# Side-chain preferences of a nanobody at a helix-and-loop site on a Panacea domain-containing protein

The target is a Panacea domain-containing protein from Bradyrhizobium, and the binder is a nanobody. The site poses a two-part chemical problem. Helices present aromatic and aliphatic side chains, which call for well-fitted nonpolar partners. Beside them runs a loop rich in glycine and alanine, which has few side chains to grip and offers mainly its backbone to polar groups. A binder must satisfy both at once. Structures and binding outcomes alike were computed from models, and none has been tested by experiment.

Target sequence: MSATSQVYSSRSIANYLLEQCGARGGLDPLQTIKLTYIAHGFHLGFYDDPLIEDDVEAWKYGPVVRPVYSMVPYGSSKVTQPITLERPNLTARDKGLVDAIIQNYSGLSGLYLSSLTHQQGTPWAITWQRFGQNAVIPRELIREHYKRVIAGGSAAVGTLGL

Starting nanobody sequence: QVQLQESGGGLVQPGGSLRLSCAASGTISNIFIMGWYRQAPGKERELVASIINTTVTKYAESVEGRFTISRDNVKNTLYLQMNSLKPEDTAMYYCRDNDSGSWGQGTQVTVSS

Predicted structure:
Amino acid sequence: MSATSQVYSSRSIANYLLEQCGARGGLDPLQTIKLTYIAHGFHLGFYDDPLIEDDVEAWKYGPVVRPVYSMVPYGSSKVTQPITLERPNLTARDKGLVDAIIQNYSGLSGLYLSSLTHQQGTPWAITWQRFGQNAVIPRELIREHYKRVIAGGSAAVGTLGL
Amino acid sequence: QVQLQESGGGLVQPGGSLRLSCAASGTISNIFIMGWYRQAPGKERELVASIINTTVTKYAESVEGRFTISRDNVKNTLYLQMNSLKPEDTAMYYCRDNDSGSWGQGTQVTVSS
């Protein structure tokens, strides 16, 4: 049996994002956090497996991956290089997914990605309303939400959020 | 508004091959997720293959290894290469643009000896 899906540290995924986006002007810290979450969400929805090993938490301004939050600098300045030496050993499948998320979403600002990820009905909103700030967002909520996002595409994003 | 037109269906012998095409037209910006679905008589429509962008693919277990989904973003055309066809692949095949929710009208595939 060949190896199945792997799970990666969220910091390694975040560094990969920064490395891939550096030549195009980099990512702001909030972009880095949100794209890590969004990639994890699409991976759960499309492949039914997690991308990152770390939990996602419901914070005031949307979902946060705490190890990535702790790694990125404060402020809104673009980061054009990886922050640590951590790198994911991405399988071809998982690299393809992360690269597709970069291509589709990395042009959107961190603030806009934040607004998409904490709309009513999102995994963040459900968790926030039931359990309050800093609660862990259950992977099942993320997986089921992203199944709907994938099935409904851009029209569903406008209604459902990310 | 996206319009989708499938082509390439037909009658084929077991073990044969067909290539389905789905041409997208109209307001086609931001097409990110597409898929092929099929509906056999008396059954519900089921996902056959899905693609995110051009390289991220997923297949129904019953077709994996035999079917290949691909996409040409320049021509705005989605493809389904179907090899080693079996009678149970007989169905109406539909293209879908998940982003707009649009469906094509379908193309019939019949696998019969």

Residues are numbered sequentially along each chain, not by an antibody scheme. In the starting model, the binder's F32 (CDR1) lay against target F42, A100 and N104, and its I33 against target I150. In CDR2, S50, I52, V56 and K58 all met target F46. In CDR3, the side chains of R96, N98 and D99 hydrogen-bonded to the backbone of the target loop. This design was the first baseline.

## 1. F32->I

This variant replaced the aromatic F32 of the binder's CDR1 with isoleucine. When placed in the baseline, F32->I was predicted to shift binding to the target unfavorably, by a large margin. F32 had packed against target F42, A100 and N104. With I32, the model gave no reliable placement, so its new contacts cannot be read. Isoleucine is nonpolar but lacks the flat aromatic ring, which probably matters beside F42. The baseline was unchanged.

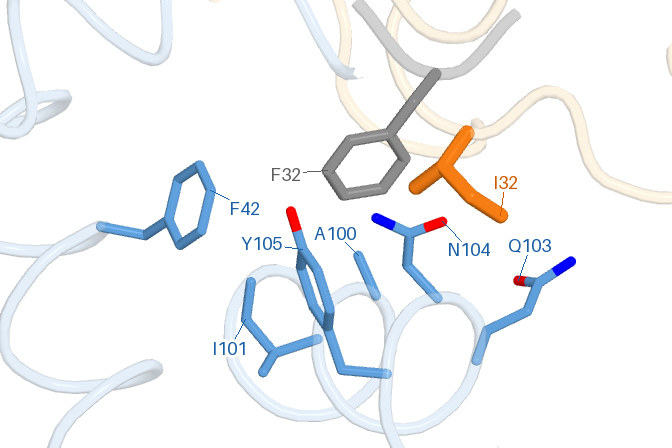
Close-up of F32->I, with the old side chain in gray, the new one in orange and target residues including F42, A100 and N104 in blue. Each close-up shows one of several predicted models, with close polar atoms joined by dashes; the discussion ignores those that don't recur across predictions.

## 2. V56->M

Here V56, in the binder's CDR2, became methionine. Next to the baseline, the V56->M variant was predicted to bind the target far worse. V56 had nestled among target F46, Y47, G96 and L97. No dependable pose was obtained for M56. Since methionine is also nonpolar, its greater length is the likelier problem in this space. V56 was retained.

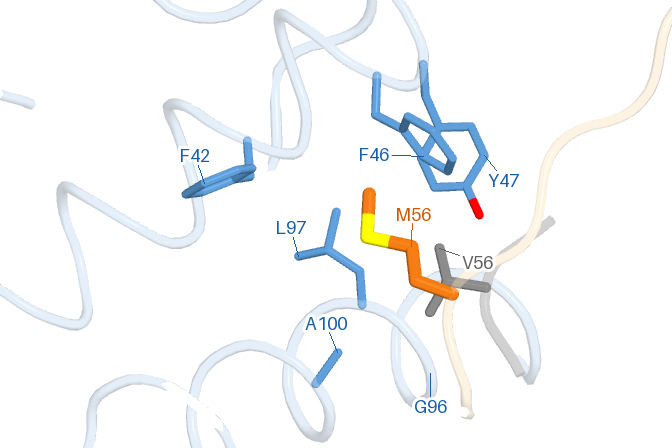
Close-up of V56->M, with target F46, Y47, G96 and L97 among the residues drawn.

## 3. R96->Q

The edit exchanged R96, in the binder's CDR3, for glutamine. Judged against the baseline, R96->Q was predicted to confer greatly diminished binding to the target. The R96 side chain had hydrogen-bonded to the backbone of target A151. Q96 made only marginal contact with target A151 and G152. Glutamine is polar but shorter and uncharged, and probably could not replace the arginine's reach. The baseline stood.

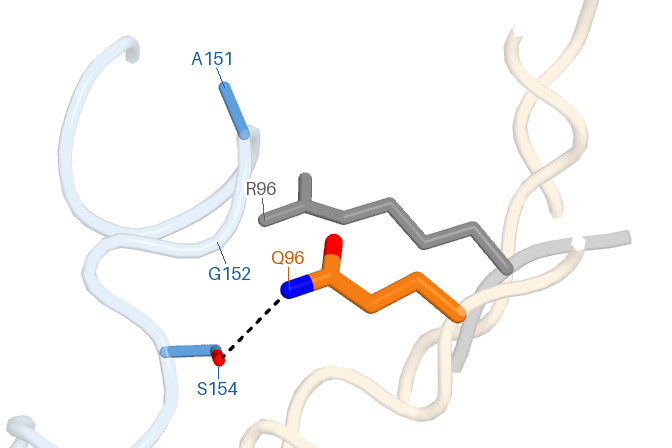
Close-up of R96->Q, with target A151, G152 and S154 drawn.

## 4. I52->R + R96->L

Two binder loops changed together: I52 in CDR2 became arginine, and R96 in CDR3 became leucine. I52->R + R96->L, when placed in the baseline, was predicted to shift binding to the target strongly in the unfavorable direction. I52 had packed on target F46, while R96 had hydrogen-bonded to the backbone of target A151. Neither new residue had a trustworthy position. The pair put a charge where a nonpolar contact had been and removed a polar group from the loop side; either change could plausibly have hurt, and the variant cannot separate them. Neither was kept.

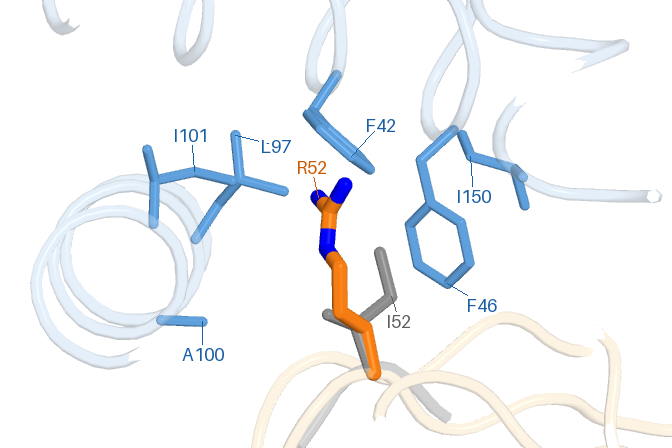
Close-up of I52->R laid onto the earlier design's pose, with target F42, F46, L97 and A100 among the residues drawn.

## 5. R96->F

This variant placed phenylalanine at the binder's R96 in CDR3. Next to the baseline, the R96->F variant was predicted to bind the target much worse. The original side chain had hydrogen-bonded to the backbone of target A151; F96 had no settled pose. An aromatic hydrocarbon side chain cannot make that hydrogen bond, a likely part of the loss. R96 stayed in the baseline.

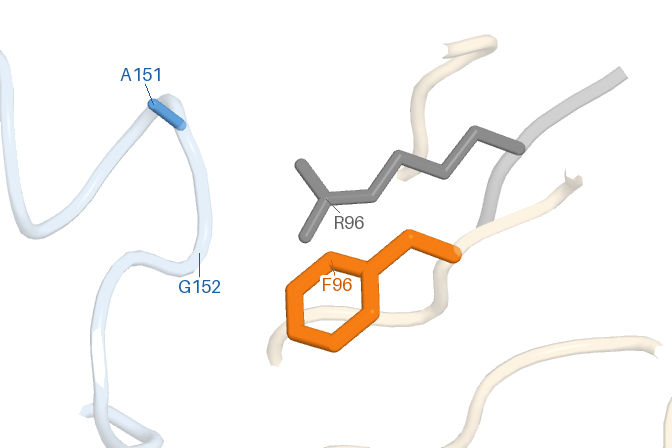
Close-up of R96->F, with target A151 and G152 drawn.

## 6. I33->V + S50->V

I33 in CDR1 and S50 in CDR2 of the binder both became valine. Judged against the baseline, I33->V + S50->V was predicted to confer diminished binding to the target. Yet V33 still packed on target I150 and V50 still packed on target F46, as their predecessors had. The binder's K58 even gained a salt bridge with target D48. These contacts do not explain the decline, nor do they show which valine was responsible. Both edits were dropped.

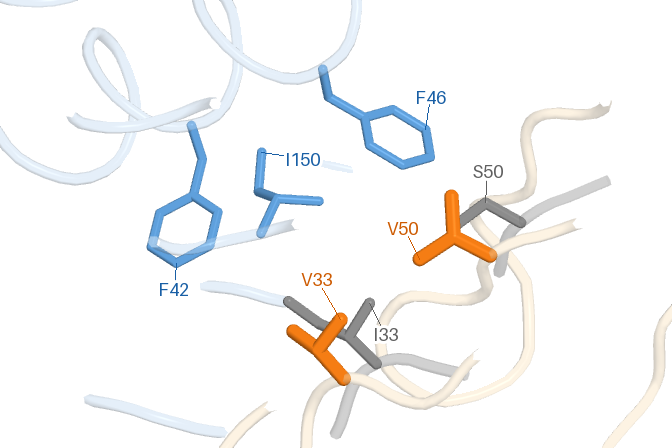
Close-up of I33->V + S50->V, with target F42, F46 and I150 drawn.

## 7. N53->G + D99->N

This variant combined glycine at N53 in the binder's CDR2 with asparagine at D99 in its CDR3. N53->G + D99->N, when placed in the baseline, was predicted to leave binding to the target about where it was. N53 had packed on target A100 and hydrogen-bonded to Q103, whereas G53 had no stable target contact. N99 kept the contacts of D99 with target S154 and added backbone-to-backbone hydrogen bonds with S154 and A155. Those additions may have offset the loss at position 53. Neither edit was carried forward.

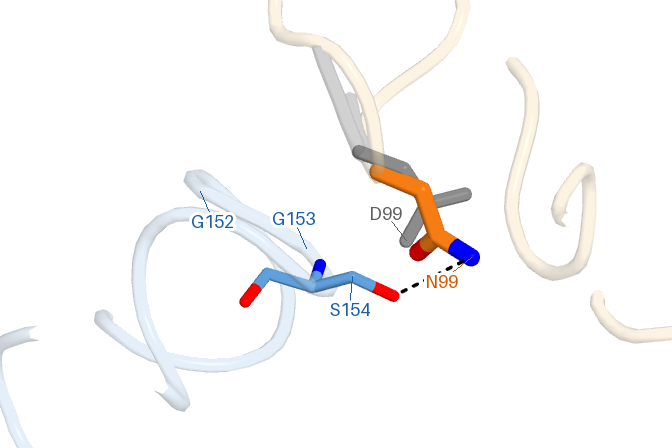
Close-up of D99->N, with target G152, G153 and S154 drawn.

## 8. I33->P

I33, in the binder's CDR1, was replaced with proline. Next to the baseline, the I33->P variant was predicted to bind the target far worse. I33 had packed on target I150; P33 reached F42 and V149 as well. But the binder's pose shifted. F32 gained target V149 and lost N104, S50 lost F46, and V56 lost G96. The local gain was probably outweighed by the disturbed fit elsewhere. I33 was kept.

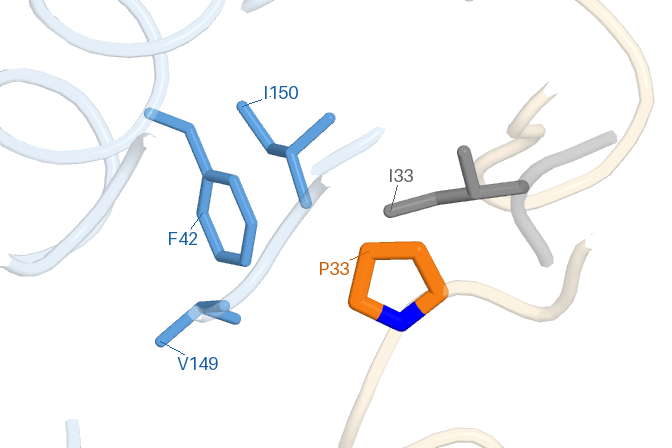
Close-up of I33->P, with target F42, V149 and I150 drawn.

## 9. V56->L

The binder's V56 in CDR2 was changed to leucine. Judged against the baseline, V56->L was predicted to confer much poorer binding to the target. Valine had packed on target F46, Y47, G96 and L97, but L56 had no reliable modelled position. Leucine preserves the nonpolar character while adding size, so crowding is a reasonable inference. The baseline kept V56.

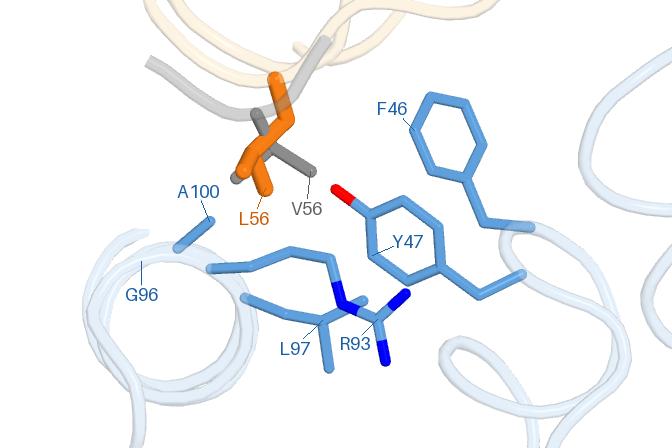
Close-up of V56->L, with target F46, Y47, G96 and L97 among the residues drawn.

## 10. V56->R

This variant put arginine at the same CDR2 position of the binder. V56->R, when placed in the baseline, was predicted to shift binding to the target heavily in the unfavorable direction. The valine's contacts with target F46, Y47, G96 and L97 had no dependable replacement in the model. Arginine is both longer and charged, a poor apparent match for this largely nonpolar pocket. The edit was not retained.

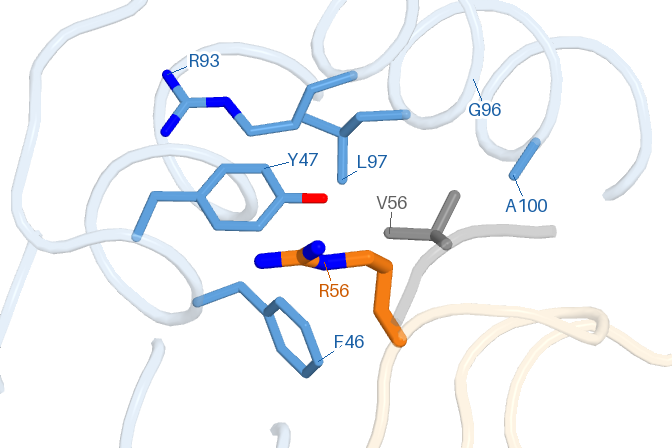
Close-up of V56->R, with target F46, Y47, R93 and L97 among the residues drawn.

## 11. S50->R + V56->R

Two CDR2 residues of the binder, S50 and V56, became arginine. Next to the baseline, the S50->R + V56->R variant was predicted to bind the target far worse. S50 had packed on target F46, and V56 on F46, Y47, G96 and L97. Neither arginine had a confident placement. Two added positive charges beside these aromatic and aliphatic residues were probably unfavorable, though the effect of S50->R alone remains unknown. Both original residues stayed.

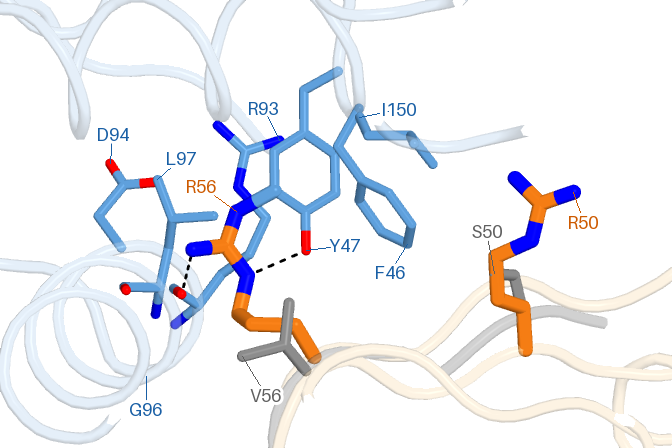
Close-up of V56->R + S50->R, with target F46, Y47, L97 and I150 among the residues drawn.

## 12. I52->L + T57->V

In the binder's CDR2, I52 became leucine and T57 became valine. Judged against the baseline, I52->L + T57->V was predicted to confer improved binding to the target. I52 had met only target F46; L52 packed on F42, F46 and A100. V57, like T57, was peripheral. The pose also shifted: F32 gained target L108 and a hydrogen bond from its backbone to N104, and the Y37 side chain hydrogen-bonded to the backbone of A151. In exchange, F32 lost F42, I33 lost I150 and S50 lost F46. Broader nonpolar contact by L52 may have helped, but the edits were not tested apart. Both entered the baseline.

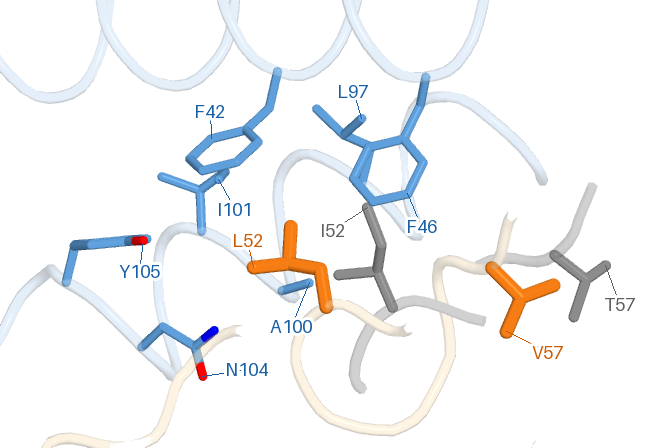
Close-up of I52->L + T57->V, with target F42, F46, A100 and N104 among the residues drawn.

## 13. N53->G

With L52 and V57 in place, the binder's N53 in CDR2 was changed to glycine. N53->G, when placed in the baseline, was predicted to shift binding to the target favorably. N53 had packed on target A100 and N104 and hydrogen-bonded to Q103 and N104; G53 only grazed N104. L52 gained target Y105 but lost A100. The F32 backbone hydrogen bond to N104 and the N98 backbone-to-backbone bond with V157 also disappeared. The contacts do not account for the gain, although the smaller glycine may have eased the fit around L52. G53 joined the baseline.

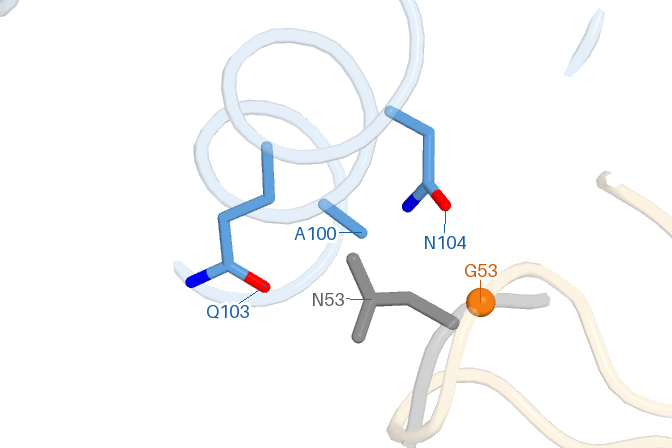
Close-up of N53->G, with target A100, Q103 and N104 drawn.

## 14. N98->Q + S100->Q

Both N98 and S100, in the binder's CDR3, became glutamine. Next to the baseline, the N98->Q + S100->Q variant was predicted to bind the target far worse. The N98 side chain had hydrogen-bonded to the backbone of target V149 and I150; Q98 moved to the backbone of I150 and A151 and packed on G152. S100 had shared a backbone-to-backbone hydrogen bond with target G158, while Q100 hardly met T159. Y37 lost A151 and K58 lost I150. The longer side chains may have disrupted the loop's fit. Neither edit was kept.

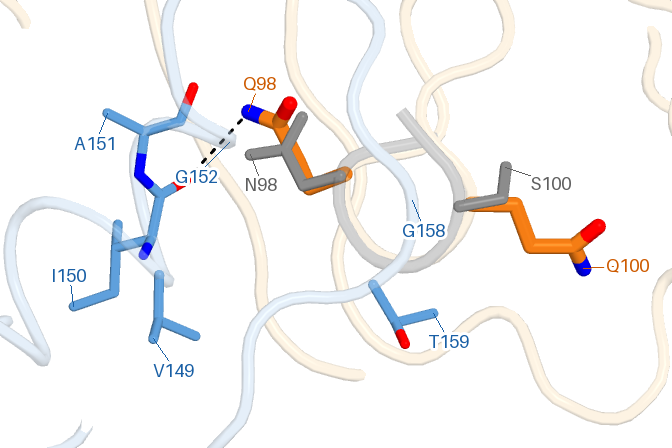
Close-up of N98->Q + S100->Q, with target V149, I150, A151 and G158 among the residues drawn.

## 15. V56->L + R96->Y

Leucine at V56 in CDR2 was paired with tyrosine at R96 in CDR3 of the binder. Judged against the baseline, V56->L + R96->Y was predicted to confer diminished binding to the target. L56 kept target F46 and L97 and added A100. R96 had by now only slight contact with the target loop, whereas Y96 packed on G152 and G153 and hydrogen-bonded to the backbone of G153. I33 and Y37 also gained loop contacts. Against this, N98 lost its hydrogen bond to the backbone of I150, a possible cost of fitting two larger side chains. Both edits were rejected.

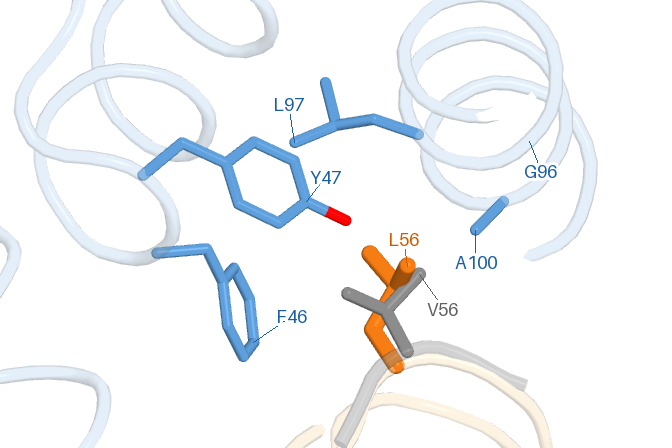
Close-up of V56->L, with target F46, Y47, L97 and A100 among the residues drawn.

## 16. L52->F + N98->D

The binder's L52 in CDR2 became phenylalanine, and N98 in CDR3 became aspartate. L52->F + N98->D, when placed in the baseline, was predicted to shift binding to the target unfavorably and by a large margin. L52 had packed on target F42, F46 and Y105, and the N98 side chain had hydrogen-bonded to the backbone of V149 and I150. The model offered no sound pose for either replacement. The bulkier ring, the new negative charge or both may have been at fault. L52 and N98 remained.

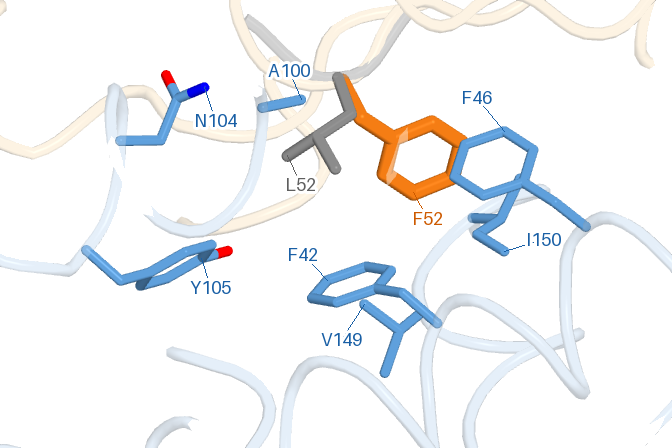
Close-up of L52->F laid onto the earlier design's pose, with target F42, F46, A100 and Y105 among the residues drawn.

## 17. N98->Q + S100->G

In the binder's CDR3, N98 became glutamine and S100 became glycine. Next to the baseline, the N98->Q + S100->G variant was predicted to bind the target far worse. Q98 kept a side-chain hydrogen bond to the backbone of target I150, lost the one to V149, and formed a backbone-to-backbone bond with S154. G100 gave up the backbone bond with G158. As the pose shifted, F32 gained target F42, A100 and I101 but lost L108, while I33 lost F42 and Y37 lost A151. The longer glutamine may have displaced the loop contacts, though the paired edits prevent a firm assignment. The baseline was unchanged.

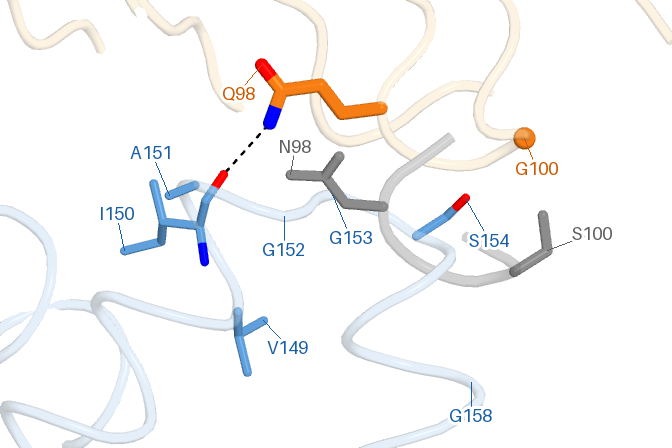
Close-up of N98->Q + S100->G, with target V149, I150, S154 and G158 among the residues drawn.

## Best design and what the target wants

The best design carried I52->L, T57->V and N53->G, and was predicted to bind far better than the starting nanobody.

Final nanobody sequence: QVQLQESGGGLVQPGGSLRLSCAASGTISNIFIMGWYRQAPGKERELVASILGTTVVKYAESVEGRFTISRDNVKNTLYLQMNSLKPEDTAMYYCRDNDSGSWGQGTQVTVSS

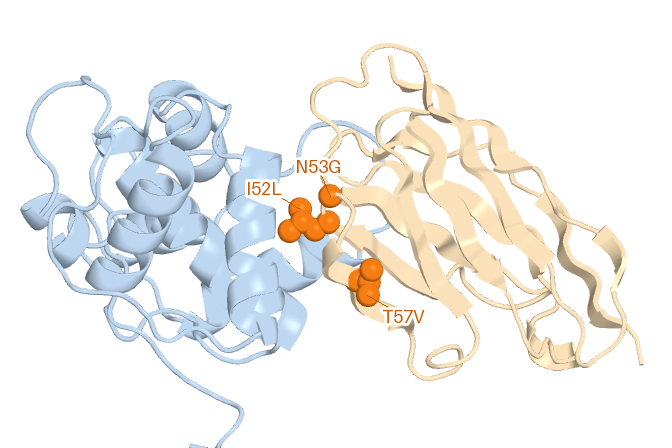
The whole final complex, with the target in pale blue, the binder in pale orange and the side chains that differ from the start as orange spheres.

On the helical side, the predictions favor an aromatic residue at binder position 32, where F32 finally met target N104, Y105 and L108. Position 52 favors leucine against target F42, F46 and Y105; arginine and phenylalanine there belonged to losing pairs, so the evidence against them is less direct. Position 56 favors compact, nonpolar valine against F46 and L97. Methionine, leucine and arginine each fared far worse there alone in the starting design. Glycine is favored at position 53 once L52 and V57 are present, even though it gives up direct contacts.

On the loop side, the predictions favor polar groups that reach the target's backbone. Y37 bonded to A151 and G152, S50 to I150, and N98 to V149 and I150. Keeping N98 and S100 is prudent, although their replacements were always tested in pairs. Arginine at 96 was clearly preferred to glutamine or phenylalanine in the starting pose, but its contact was slight after the pose shifted, so its later value is less certain. I33 is best not replaced with proline.

Overall, the predictions favor fitted nonpolar side chains on the helices and modest polar ones along the loop. They advise against added bulk or charge at position 56, and against judging an edit by its local contacts alone.